Reading a minibinder's interface with a DUF6876 protein

A tryptophan sits in a loop of the target, a DUF6876 domain-containing protein from Cyanophyceae, offering its broad ring to any partner. The starting design, a 64-residue minibinder, meets that ring and the surface nearby with three helices.

Target sequence: MKTPQEIASELNQFYGSATLYKHWLGLKYTEGIQYLAQEANCYWLLDAIASHQTKNLLLNPKLREFQIWHLRVQENSGILICEWDTNQEVLRQEIKYTDFPLSHIKLYLVEKVLMLPNEY

Starting binder: QIKPDQKKTDEELSEVEDAADRFKKTKSKKEKEKIRKIIKRLLIKRDGRQFENVIPAIIKKLDQ

Predicted starting complex, target first:
């Protein structure tokens, strides 16, 4: 089982993706996100982000093009935040329990493709 | 060859996809309710406790 430090280091090695995976709620995701979901056991995070892709959220055309997602973890709870631009929060969701191994992860959703920042 | 744990994970993802497809195609309220319970069970089996407060949003998404 990899340590949080090993996972964080390996995430920096994803610069782009030749393969896109299909998420069952309609978004796609990169090889870097597949690695994250597998190694951090966080497929629920992909589900959570996808569940927020609703007609009401996507009335904003900027959110259809680009979203910033943060998961912040303290102890065994967290907060999932979406921004339309840096520091411009549009929603948040409390995560009552998580064993996610990092205290913070930032992800981009770019035209329905979820990716690591280095893959953008 | 795929490792046993990874093969189980791939099968669980396929089961959720199949159930979601059935949910979208089903018109019966009674049958939709049965499928909703199946989806909830499959997602809890995969992710345990950290998923429970996400499930309502997922079901609402599927109804769209």
């Amino acid at each position: 089982m990899k340590t949080p430090q090993e996972i964080a280091s390996e995430l920096n090695q994803f610069y782009g993706s030749a393969t896109l995976y299909k998420h069952w709620l309609g978004l796609k995701y990169t090889e870097g996100i597949q690695y994250l979901a597998q190694e951090a056991n966080c497929y629920w995070l992909l589900d959570a982000i996808a569940s927020h892709q609703t007609k009401n959220l996507l009335l904003n055309p900027k959110l259809r093009e680009f979203q910033i997602w943060h998961l912040r973890v303290q102890e065994n709870s967290g907060i999932l935040i979406c921004e339309w631009d840096t520091n411009q929060e549009v929603l948040r969701q409390e995560i009552k329990y998580t064993d996610f191994p990092l205290s913070h992860i930032k992800l981009y959703l770019v035209e329905k493709v979820l990716m690591l920042p280095n893959e953008y | 060859q795929i490792k046993p744990d990874q093969k189980k994970t791939d099968e669980e993802l396929s089961e959720v996809e199949d159930a979601a497809d059935r949910f979208k195609k089903t018109k019966s309220k009674k049958e939709k309710e049965k499928i909703r319970k199946i989806i909830k069970r499959l997602l809890i089996k995969r992710d345990g406790r950290q998923f429970e407060n996400v499930i309502p949003a997922i079901i609402k998404k599927l109804d769209q």

All the structures and binding effects described here come from computational prediction, and none from measurement at the bench. Each design makes one or two swaps in the running best, which at first is the starting binder.

Q: Is the binder improved by L43→I, in its second helix?

A: It appears not; predicted binding worsens. The leucine rests against that loop tryptophan, target W24, whereas the isoleucine design cannot be placed on the target with confidence. Isoleucine branches closer to the backbone and may fit this helix less well, but there are no reliable new contacts to confirm that. Leucine stays.

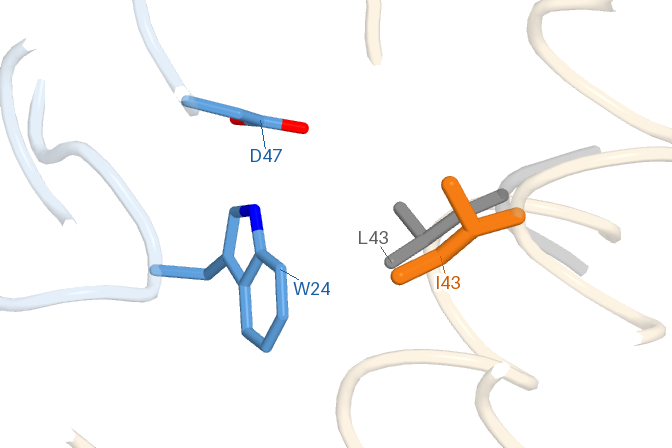
L43→I beside target W24 and D47, with the old side chain in gray, the new one in orange and target residues in blue. Dashes in these pictures mark polar contacts in a single prediction; the text goes by what most predictions agree on, which may be fewer bonds.

Q: What is the expected binding outcome of V16→I in the first helix together with K61→F in the third?

A: Probably unchanged binding. Binder position 16 touches target W24 with either side chain. At 61, lysine lies against target S51 and hydrogen-bonds to the backbone of Q53, while phenylalanine gives up that bond and covers target L25, S51 and Q53. The binder also shifts, rearranging contacts along its third helix. Gains and losses may cancel, and neither swap is kept.

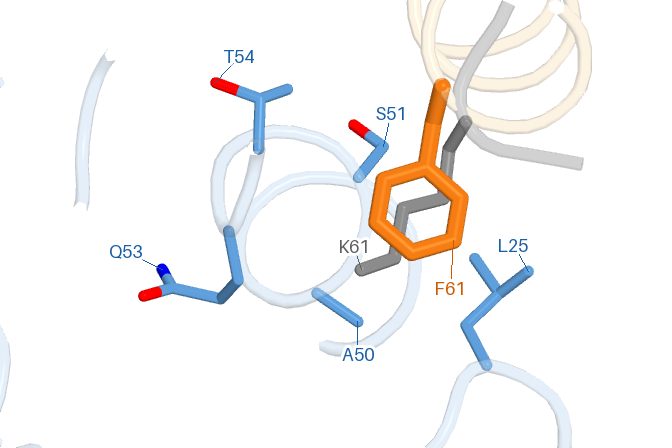
K61→F with target L25, A50, S51, Q53 and T54.

Q: Does the E17→A variant, altered in the first helix, retain less affinity for the target than the running best?

A: No, it is predicted to retain about the same. Glutamate leans on target W24, and the shorter alanine makes no lasting contact. This suggests that the glutamate's touch on the ring is worth little. The starting binder remains the running best.

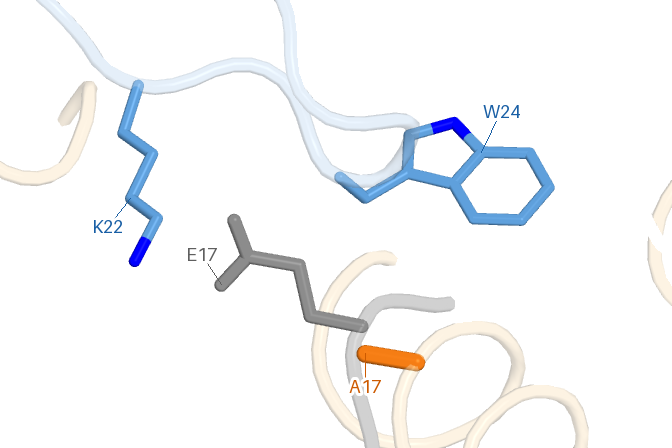
E17→A with target K22 and W24.

Q: True or false: D47→N in the second helix, together with K61→Y in the third, would boost the binder's affinity for the target.

A: True, predicted affinity goes up. Binder D47 lies against target W44, but its negative charge is close to that of the target's own D47. Neutral asparagine removes this repulsion and only grazes target Y43 and D47. At 61, tyrosine trades the lysine's hydrogen bond to the target Q53 backbone for one to the L25 backbone, and spreads its ring across target L25, S51, Q53 and T54.

Elsewhere, the binder's N-terminus settles against target T19, L20 and K28, while binder L62 leaves target W24 and L25. Both charge relief and the ring plausibly help, but their shares cannot be separated. Both swaps enter the running best.

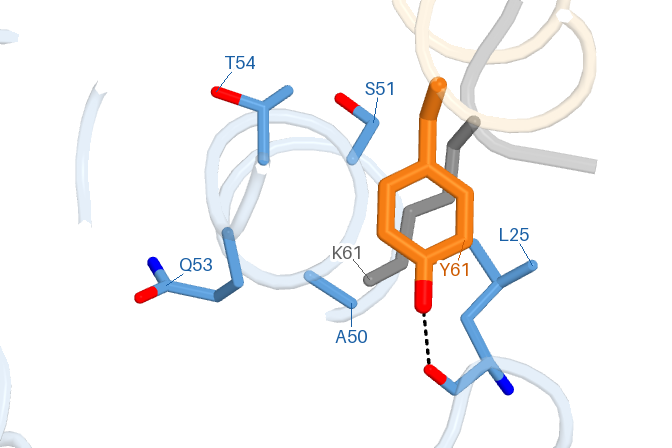
K61→Y with target L25, A50, S51, Q53 and T54.

Q: Is the binder improved by Q64→E, at its C-terminus?

A: It appears not; modelled binding weakens. Glutamine touches target T54 and hydrogen-bonds to the backbone of target K55. Glutamate keeps both interactions and also rests against K55. An acid beside a lysine looks attractive, so the contacts do not explain the loss. Glutamine stays.

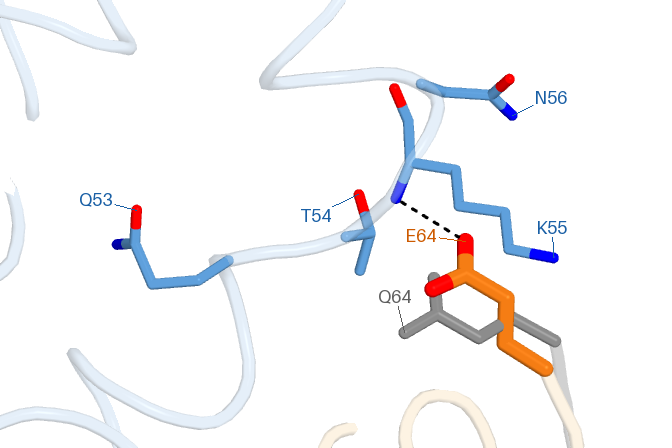
Q64→E with target Q53, T54, K55 and N56.

Q: What is the expected binding outcome of Y61→D, in the third helix?

A: Greatly diminished binding, by the prediction. With the tyrosine's cover over target L25, S51, Q53 and T54 gone, along with its bond to the L25 backbone, the binder finds no dependable position. Aspartate is probably too short to span a patch that lysine, phenylalanine and tyrosine all reach, and its charge would be costly to bury. Tyrosine stays.

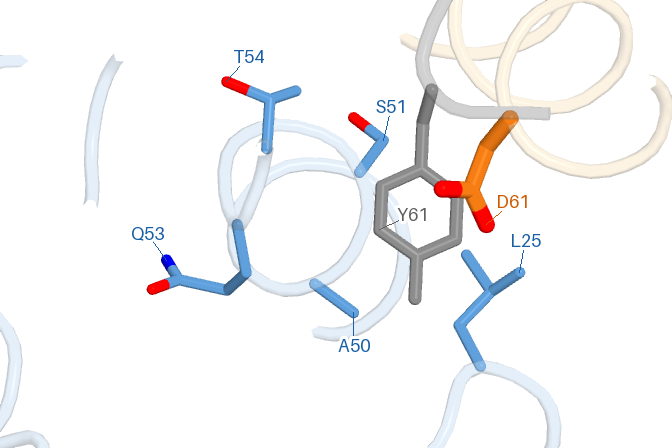
Y61→D with target L25, A50, S51, Q53 and T54.

Q: Does the Q64→L variant retain less affinity for the target than the running best?

A: Yes, it is computed to retain less. Leucine at the binder's end still touches target T54 but loses the hydrogen bond to the K55 backbone, while far away binder Q1 gains a backbone bond to target A18. The lost bond cannot be the whole story, since glutamate keeps it and also does worse. A neutral, polar residue may simply suit this end better, and glutamine stays.

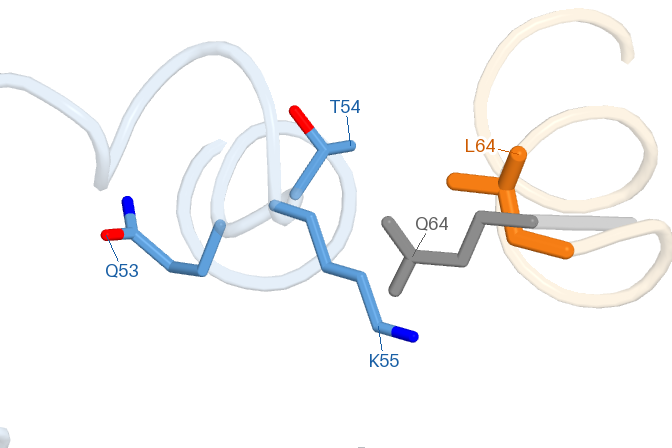
Q64→L with target Q53, T54 and K55.

Q: True or false: Q6→P, in the loop after the binder's N-terminal strand, would boost affinity for the target.

A: False; predicted affinity stays level. Proline sits against target Y21 and Q34 as glutamine does. However, the hydrogen bond from this position's backbone to target Y29 disappears, as does the backbone pairing of binder D5 with target K22. The loop seems to tolerate these losses, but the swap is not carried forward.

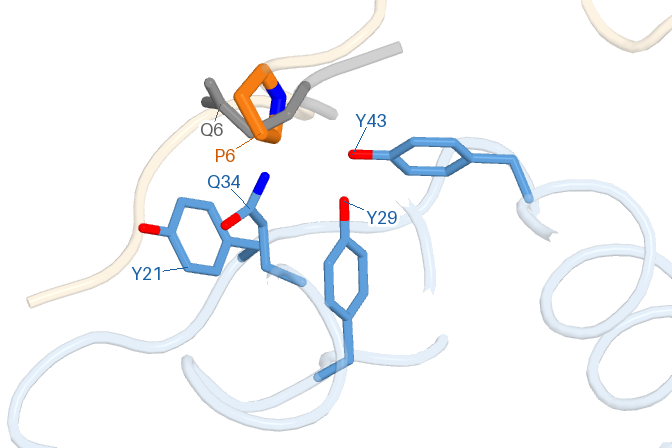
Q6→P with target Y21, Y29, Q34 and Y43.

Q: Is the binder improved by I2→L, in its N-terminal strand?

A: It appears not; predicted binding hardly moves. Isoleucine touches target K28, and leucine reaches target L20, Y21 and K22 as well. The backbone of binder Q6 also picks up a hydrogen bond to target Y43. Touching more residues need not mean a better fit, and the running best keeps isoleucine.

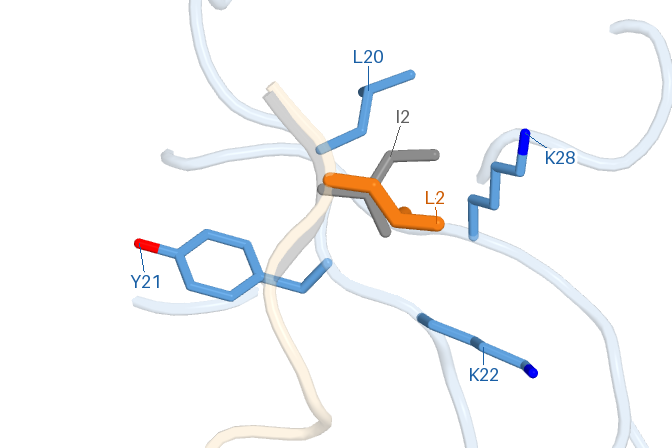
I2→L with target L20, Y21, K22 and K28.

Q: What is the expected binding outcome of A57→P, in the third helix?

A: Probably improved binding, according to the prediction. Alanine only brushes target S51 and H52, and proline adds just a light touch on Q93, so direct contact explains little. The clearer changes lie earlier in the helix. Binder N53 and V54 come to rest on target W44, binder F51 leaves target W44 and D47, and N53 loses a bond to the target K96 backbone. Proline often bends a helix, and here it may seat this stretch more favorably against W44. The swap joins the running best.

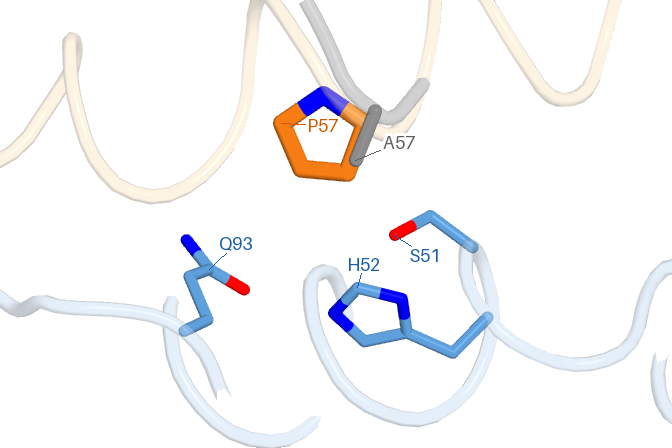
A57→P with target S51, H52 and Q93.

Q: Does the variant with P4→R in the strand and I58→E in the third helix retain less affinity than the running best?

A: Yes, it is predicted to retain far less. Isoleucine nestles among target W24, L25 and S51, whereas glutamate scarcely reaches L25. At position 4, proline skims target Y21 and K22, and arginine finds no stable partner. The binder moves, and its strand loses contacts with target T19, L20 and K28. A charge in the largely nonpolar spot at 58 is a likely cause, though the arginine could also upset the strand. Both swaps are dropped.

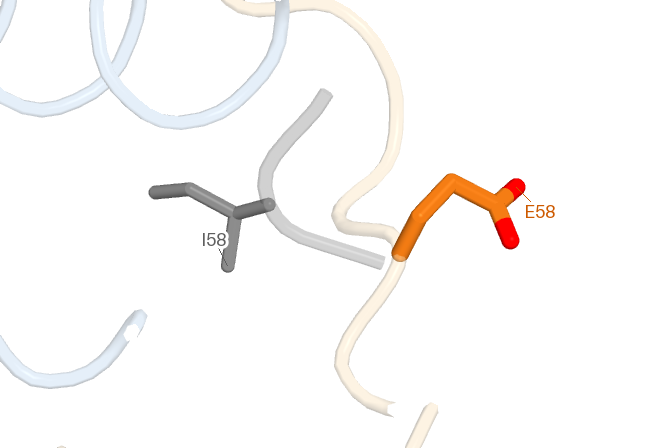
I58→E, with the old binder laid onto the new pose.

Q: True or false: K3→R, in the strand, would boost the binder's affinity for the target.

A: False; computed affinity stays level. Both long, positive side chains lie along target T19 and Y21, and both residues pair through their backbones with target L20 and K22. Those bonds need no particular side chain, which may explain the tolerance. Binder I58 slips off target S51 at no evident cost, and lysine stays.

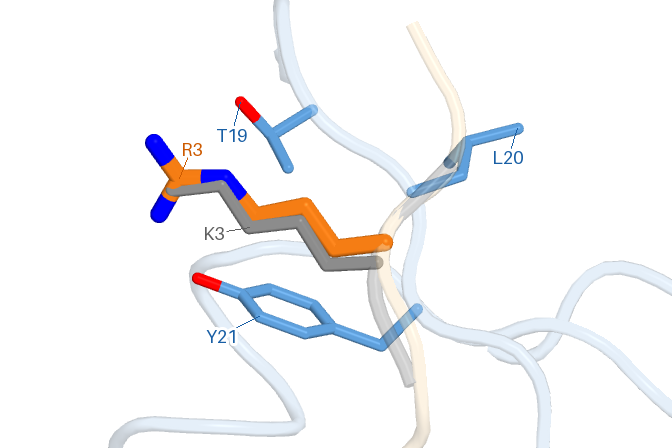
K3→R with target T19, L20 and Y21.

Q: Is the binder improved by V16→I on its own?

A: It appears not; the prediction is about the same. Valine and isoleucine both meet target W24 from the first helix, and the extra carbon brings no new partner. This agrees with the earlier design that paired the swap with K61→F. Valine stays.

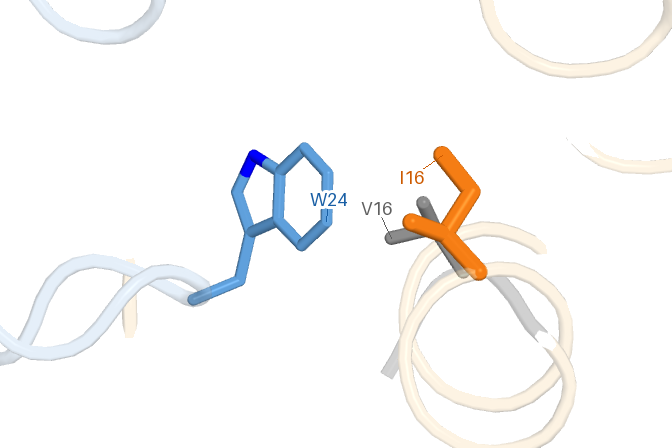
V16→I with target W24.

Q: What is the expected binding outcome of K8→F, in the loop leading to the first helix?

A: Much improved binding is expected. Lysine has no persistent contact with the target, whereas phenylalanine lays its ring against target W24. The second helix also engages more closely: binder R46 settles on target Y43 and D47, and binder N47 hydrogen-bonds to the target W44 backbone, although binder I58 loses touch with target L25. The new ring probably shields more of the tryptophan from water and anchors the binder's loop. This design becomes the running best.

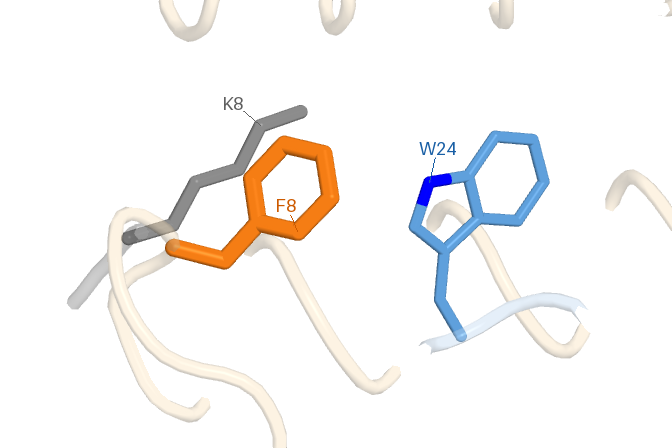
K8→F with target W24.

Q: Does the D5→E variant, altered in the same loop, retain less affinity than the running best?

A: No, it is modelled to retain about the same. Both acids pair with the backbone of target K22 and hydrogen-bond to that of W24. The longer glutamate loses the aspartate's contact with target H23 and its bond to Y29. Binder Q6 also lets go of Y29 and binder L43 of W24, while binder I58 regains target L25. The preserved bonds may be the ones that matter most here. Aspartate stays.

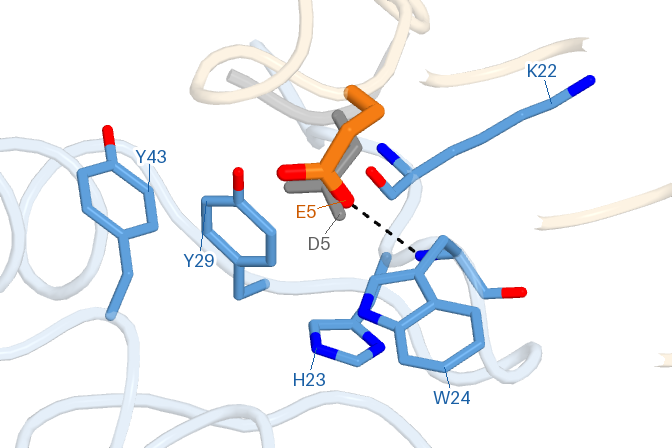
D5→E with target K22, H23, W24, Y29 and Y43.

Q: True or false: Q1→G at the start of the strand, together with E17→T in the first helix, would boost the binder's affinity.

A: False; predicted affinity stays level. Binder residue 1 holds target L20 backbone to backbone, which glycine does too. At 17, glutamate by now only grazes target W24, and threonine, like alanine before it, makes no lasting contact. Neither side chain seems important, and neither swap is kept.

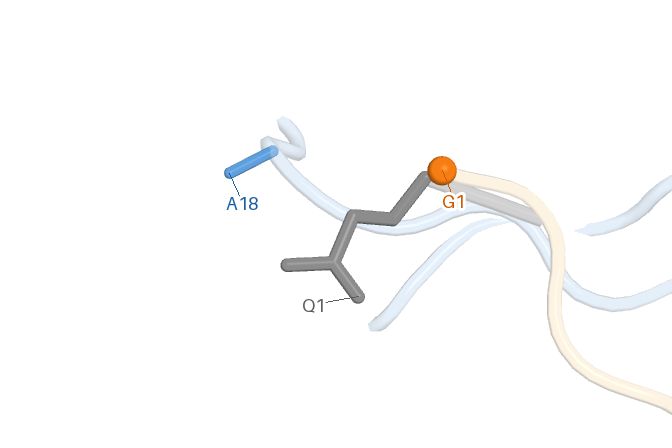
Q1→G with target A18.

The best design overall carries D47→N, K61→Y, A57→P and K8→F. It is predicted to bind far better than the starting binder, and its interface is modelled with confidence.

Final binder: QIKPDQKFTDEELSEVEDAADRFKKTKSKKEKEKIRKIIKRLLIKRNGRQFENVIPPIIKYLDQ

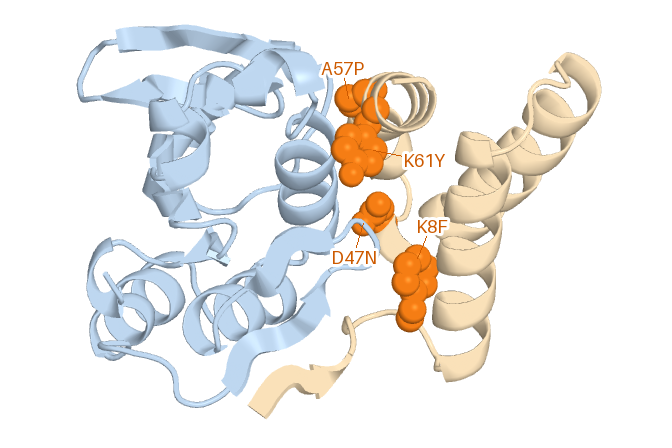
The whole final complex, with the target in pale blue, the binder in pale orange and the side chains that differ from the start as orange spheres.

The predictions favor a binder that surrounds target W24 with nonpolar side chains: an aromatic ring at binder position 8, with aliphatic residues at 13, 16, 43 and 58. Next to these they favor tyrosine at 61, spanning target L25, S51, Q53 and T54, though its gain is seen only together with neutral asparagine at binder position 47.

Around target W44, the favored design places binder N47, Q50, N53 and V54, perhaps helped by proline at 57. Binder R46 forms a salt bridge with target D47, and binder Q50 hydrogen-bonds to target W44, T98 and D99, though neither position is varied here. The binder's N-terminus pairs with target L20 and K22 through its backbone and accepts several side-chain swaps, as does position 17 in the first helix.

The predictions weigh against aspartate at binder position 61, isoleucine at 43, and glutamate or leucine in place of glutamine at 64. With less certainty, because each is seen only alongside another swap, they also disfavor arginine at 4, an acid in the nonpolar spot at 58, and an acid at 47 facing the target's own aspartate.